An arginine in a loop, beside a strand surface bearing several valines, gives this site on the ribonuclease P protein component of a Clostridiales bacterium its mix of charged and greasy chemistry. The binder is a nanobody, numbered sequentially along its chain, as is the target. All structures and binding effects here are computed, and would need experiments to confirm them.

Target sequence: MRWPFLSSNPFHQTLSGGKWLDKKHRLRKNRDFQYTYKKGRSLGHPLLVIVFRKTRRPETRVGFSINRKFGKAVERNRIKRQLRAITGSRIRQIKQGFDIIFVVRRKAKEASYQDLDIAVYHLLKRGRLLGGREE

Starting nanobody: EVQLVESGGGVVQPGGSLRLSCAASGFLIRDNIMSWVRQAPGKGPEWVSSIDGAFGYALYADSVKGRFTISRDNSKNTLYLQMNSLRPEDTALYYCAKESMFDDDYEYSSQGTLVTVSS

That arginine is target R105. At the start, it forms a salt bridge with binder E99 and a hydrogen bond with the backbone of binder S100. Every swap below is in the binder.

## Round 1: positions 103 and 104

Swapping D to T at position 103 and D to S at position 104 greatly improves predicted binding. Binder S104 still rests against target R106, but hydrogen-bonds to R105 where D104 bonded to the R106 backbone. Binder M101 gains a backbone hydrogen bond to target R105, while position 103 stays peripheral. The loop may sit better around that arginine, though neither swap can be credited alone. This variant becomes the current lead.

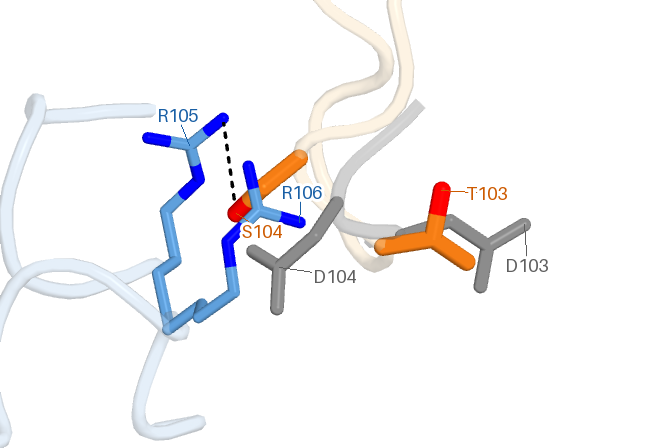
Swaps D to T at 103 and D to S at 104 beside target R105 and R106, with old side chains gray, new ones orange and target residues blue. Throughout, dashed lines are the polar contacts of just the one model drawn; some don't hold up in repeat predictions, and the text doesn't count them.

## Round 2: positions 30 and 33

With R to Y at position 30 and I to L at position 33, computed binding goes down. Either residue at 30 only grazes target R126. Binder L33 keeps target G44, H45 and R105 but loses P46, and binder D52 loses its salt bridge to target R126. Isoleucine's branching may fit here better. Neither swap is kept.

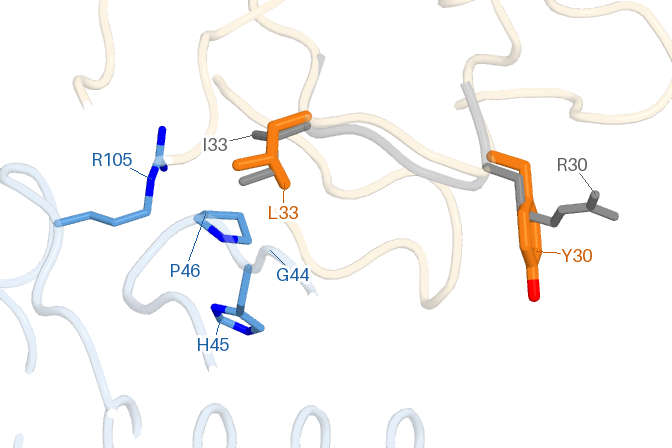
Swaps R to Y at 30 and I to L at 33, with target G44, H45, P46 and R105.

## Round 3: positions 101 and 104

Changing M to P at position 101 and S to D at position 104 sharply reduces predicted binding, leaving no reliable placement. In the current lead, M101 lies across target S42, L43, G44 and V49. Proline would shorten that reach and constrain the backbone, though the aspartate may contribute too. Both are dropped.

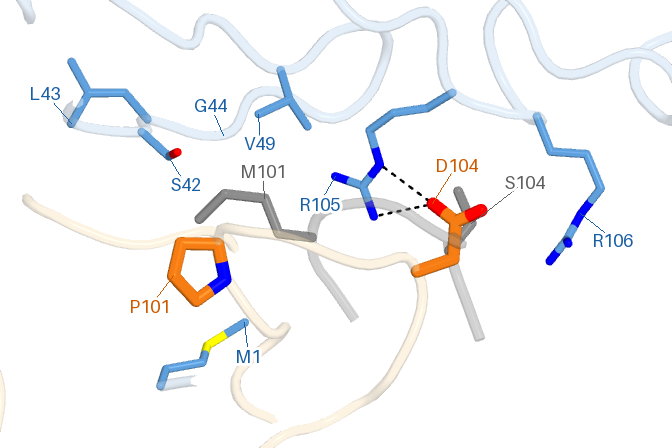
Swaps M to P at 101 and S to D at 104, with target S42, V49, R105 and R106.

## Round 4: positions 102 and 104

The swaps are F to Y at position 102 and S to K at position 104, and the modelled interface deteriorates severely. No trustworthy pose emerges, so the current lead stays. Its F102 sits against target V49, V51 and V103, where a hydroxyl could be costly to bury. Lysine might also be repelled by target R105 and R106.

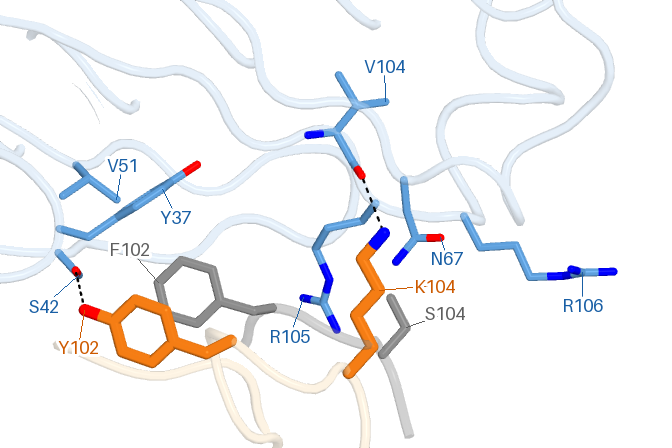
Swaps F to Y at 102 and S to K at 104, with target S42, V51, R105 and R106.

## Round 5: positions 52 and 101

After D to Y at position 52 and M to W at position 101, computed binding goes down steeply. Binder D52 had touched target P46 and paired with R126, while flexible M101 followed the strand surface. Either large ring might crowd its neighbours, but the new pose is too uncertain to tell. Neither carries forward.

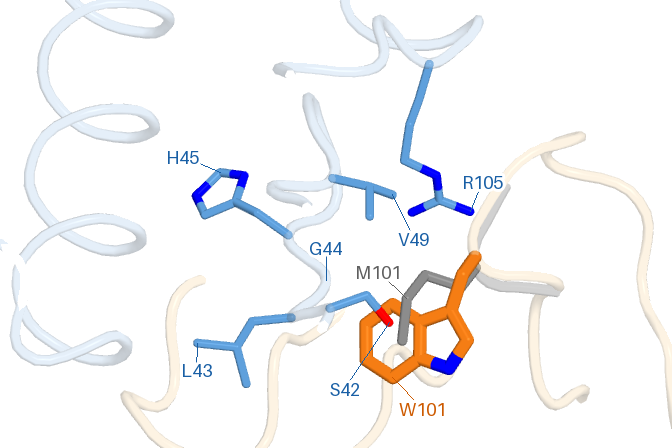
Swap M to W at 101, with target S42, L43, G44 and V49.

## Round 6: positions 101 and 104

Pairing M to P at position 101 with S to P at position 104 leaves predicted binding much reduced, with no dependable pose. Both original residues hydrogen-bond to target R105, and two prolines could distort the loop that presents them. The current lead stands.

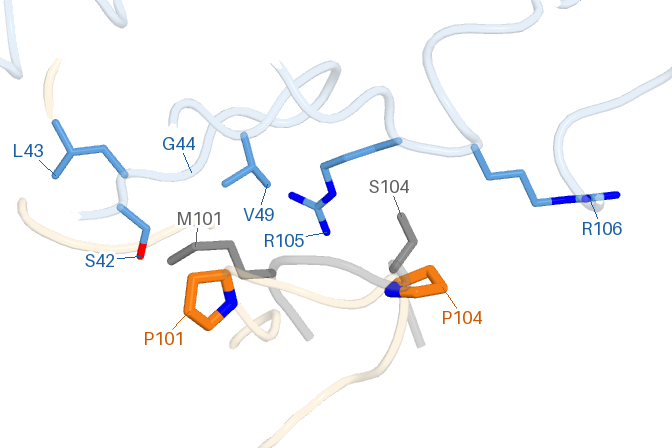
Swaps M to P at 101 and S to P at 104, with target S42, V49, R105 and R106.

## Round 7: positions 30 and 52

With R to Y at position 30 and D to R at position 52, the modelled interface deteriorates badly. The variant cannot be placed reliably and is set aside. Binder R30 offers little contact to lose, whereas reversing the charge at 52 could turn attraction to target R126 into repulsion.

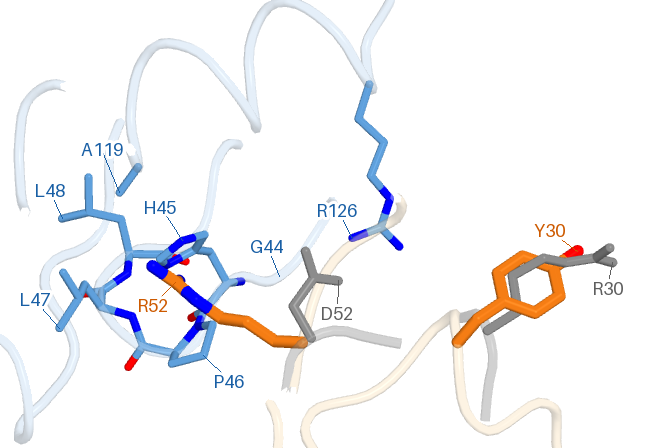
Swaps R to Y at 30 and D to R at 52, overlaid on the earlier pose, with target H45, P46 and R126.

## Round 8: positions 55 and 100

Swapping F to E at position 55 and S to V at position 100 leaves predicted binding essentially unchanged. Binder E55 retains target R126 but gives up the ring's contacts with H122 and K125. Packing of binder D52 against target P46, and of binder A54 against target R126, also lapses. Binder V100 preserves the backbone hydrogen bond to target R105. The contacts do not explain why these losses cost so little, and the current lead is retained.

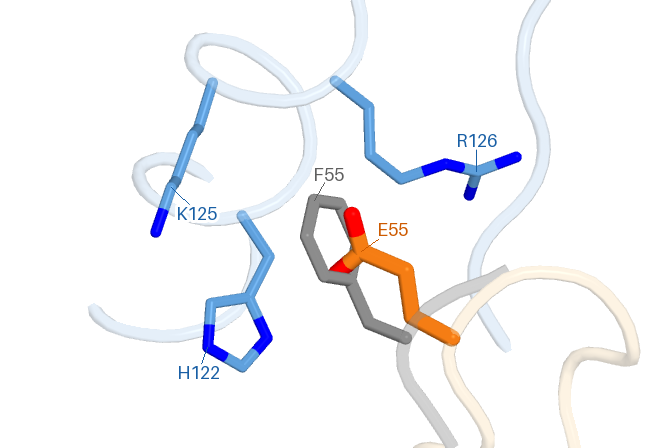
Swap F to E at 55, with target H122, K125 and R126.

## Round 9: positions 30 and 50

Here R to S at position 30 accompanies S to R at position 50, and computed binding goes far down. Binder S50 just brushes target K107, so arginine could bring both crowding and like charge. Without a credible pose this remains an inference. Both swaps are discarded.

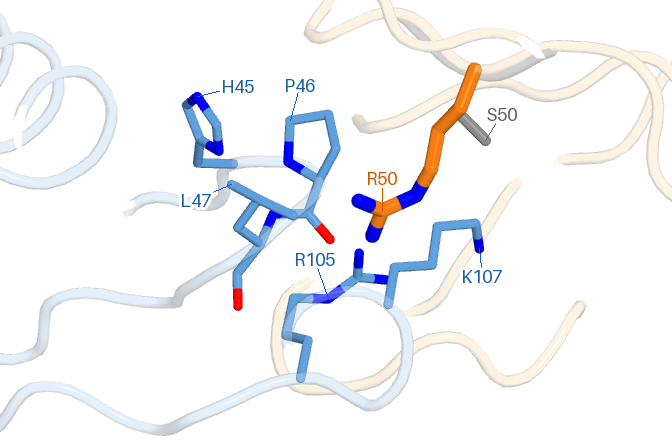
Swap S to R at 50, overlaid on the earlier pose, with target P46, L47 and K107.

## Round 10: positions 57 and 105

With Y to F at position 57 and D to G at position 105, the modelled interface improves. Binder F57 keeps target H45 and I118 and trades P46 for L47 and D115, while binder D52 gains target H45. Binder D105 only skimmed target R106, and glycine makes no lasting contact. Losing the hydroxyl may let the ring settle between loop and helix. Both swaps enter the current lead.

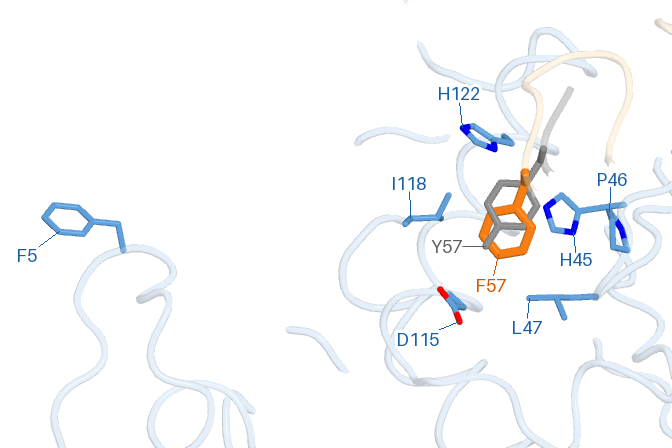
Swap Y to F at 57, with target H45, L47, D115 and I118.

## Round 11: position 57

A lone swap of F to Y at position 57 greatly reduces predicted binding. Tyrosine hydrogen-bonds to target D115 and regains P46, but leaves L47 and I118. Binder D31 also gains a salt bridge to target R126. Nonpolar packing thus appears worth more here than the added polar contacts, and F57 stays.

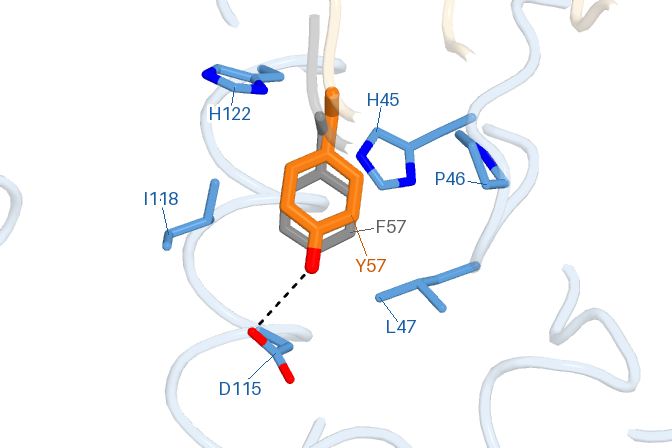
Swap F to Y at 57, with target P46, L47, D115 and I118.

## Round 12: positions 50 and 51

Combining S to R at position 50 with I to D at position 51 sends computed binding sharply down, and the pose is unresolved. The original residues scarcely meet target K107 and P46, respectively. Arginine may again fit poorly, and aspartate could disturb the nanobody's own core. Neither is adopted.

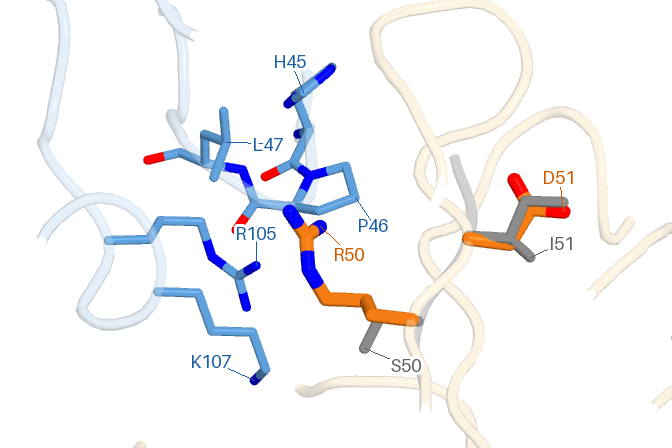
Swaps S to R at 50 and I to D at 51, overlaid on the earlier pose, with target P46 and K107.

## Round 13: positions 31 and 52

Following D to S at position 31 and D to N at position 52, predicted binding is heavily reduced. Both swaps remove negative charge near target R126, which binder D31 grazes and D52 bridges. Lost attraction is plausible, but there is no reliable pose to check. The aspartates remain.

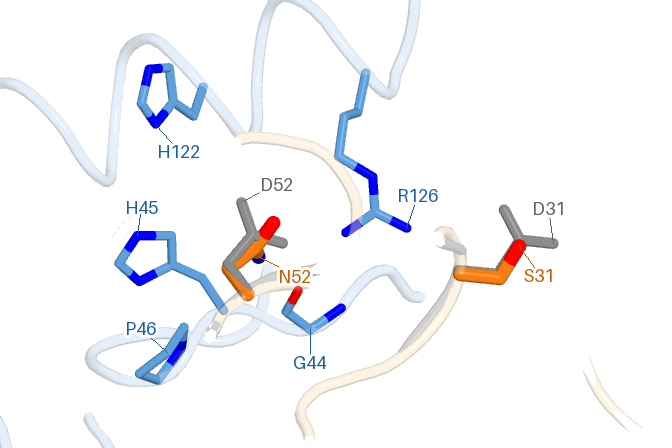
Swaps D to S at 31 and D to N at 52, overlaid on the earlier pose, with target H45, P46 and R126.

## Round 14: positions 33 and 52

When I to Q at position 33 joins D to N at position 52, the modelled interface deteriorates drastically. Both original residues lie against target H45 and P46. The variant has no settled placement, perhaps because it sacrifices a nonpolar contact and a charge together. The current lead holds.

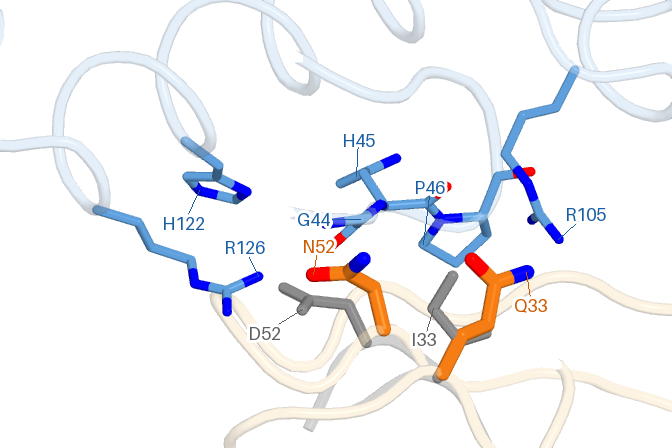
Swaps I to Q at 33 and D to N at 52, overlaid on the earlier pose, with target G44, H45 and P46.

## Round 15: positions 57 and 101

With F to S at position 57 and M to Q at position 101, computed binding goes down a long way. Serine is probably too short to span target L47 and I118, and glutamine is a more polar partner for target V49. No convincing pose results, and neither swap is kept.

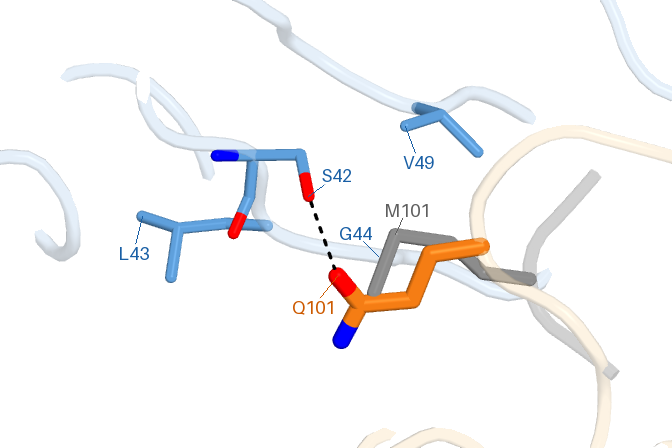
Swap M to Q at 101, with target S42, L43, G44 and V49.

## Round 16: position 102

Swapping F to W at position 102 improves predicted binding. Tryptophan keeps target S42, V49 and V51 and adds V103, which F102 no longer reaches in the current lead. Broader coverage of the valines seems to outweigh the loss of binder D52's salt bridge to target R126. The swap is kept.

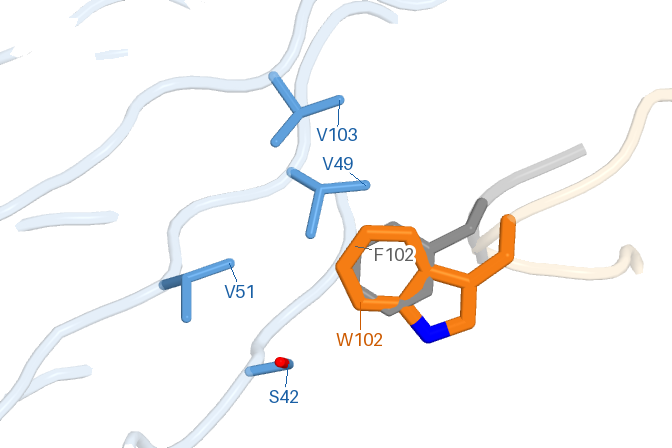
Swap F to W at 102, with target S42, V49, V51 and V103.

## What this target wants

The round 16 design ranks best overall, with predicted binding far above the start. It carries F57, W102, T103, S104 and G105.

Final nanobody: EVQLVESGGGVVQPGGSLRLSCAASGFLIRDNIMSWVRQAPGKGPEWVSSIDGAFGFALYADSVKGRFTISRDNSKNTLYLQMNSLRPEDTALYYCAKESMWTSGYEYSSQGTLVTVSS

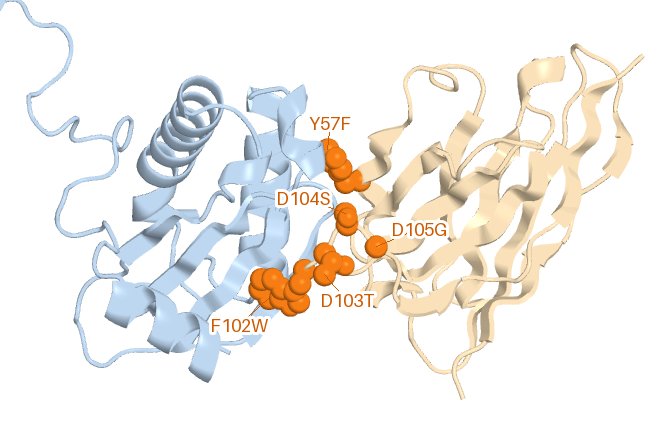
The final complex, with target pale blue, binder pale orange and side chains that differ from the start as orange spheres.

The predictions favor broad nonpolar packing bordered by acidic residues. Single swaps give the clearest support to tryptophan at binder 102, over the target's valines, and phenylalanine at 57, against target L47 and I118. Paired swaps suggest keeping flexible M101 and branched I33 around target G44, and small, neutral residues at binder 103 and 104.

Around that core, binder E99 pairs with target R105 and K107, binder D31 now pairs with target R126, and the binder backbone at 100 and 101 holds target R105. Binder D52 also seems worth keeping even without its salt bridge, although it is never changed alone. Positions 55 and 100 appear more forgiving.

The predictions disfavor a hydroxyl on the ring at 57 and, less certainly, proline in the 101 to 104 stretch, lost acidity near target R126, and added positive charge facing the target's arginines and lysines.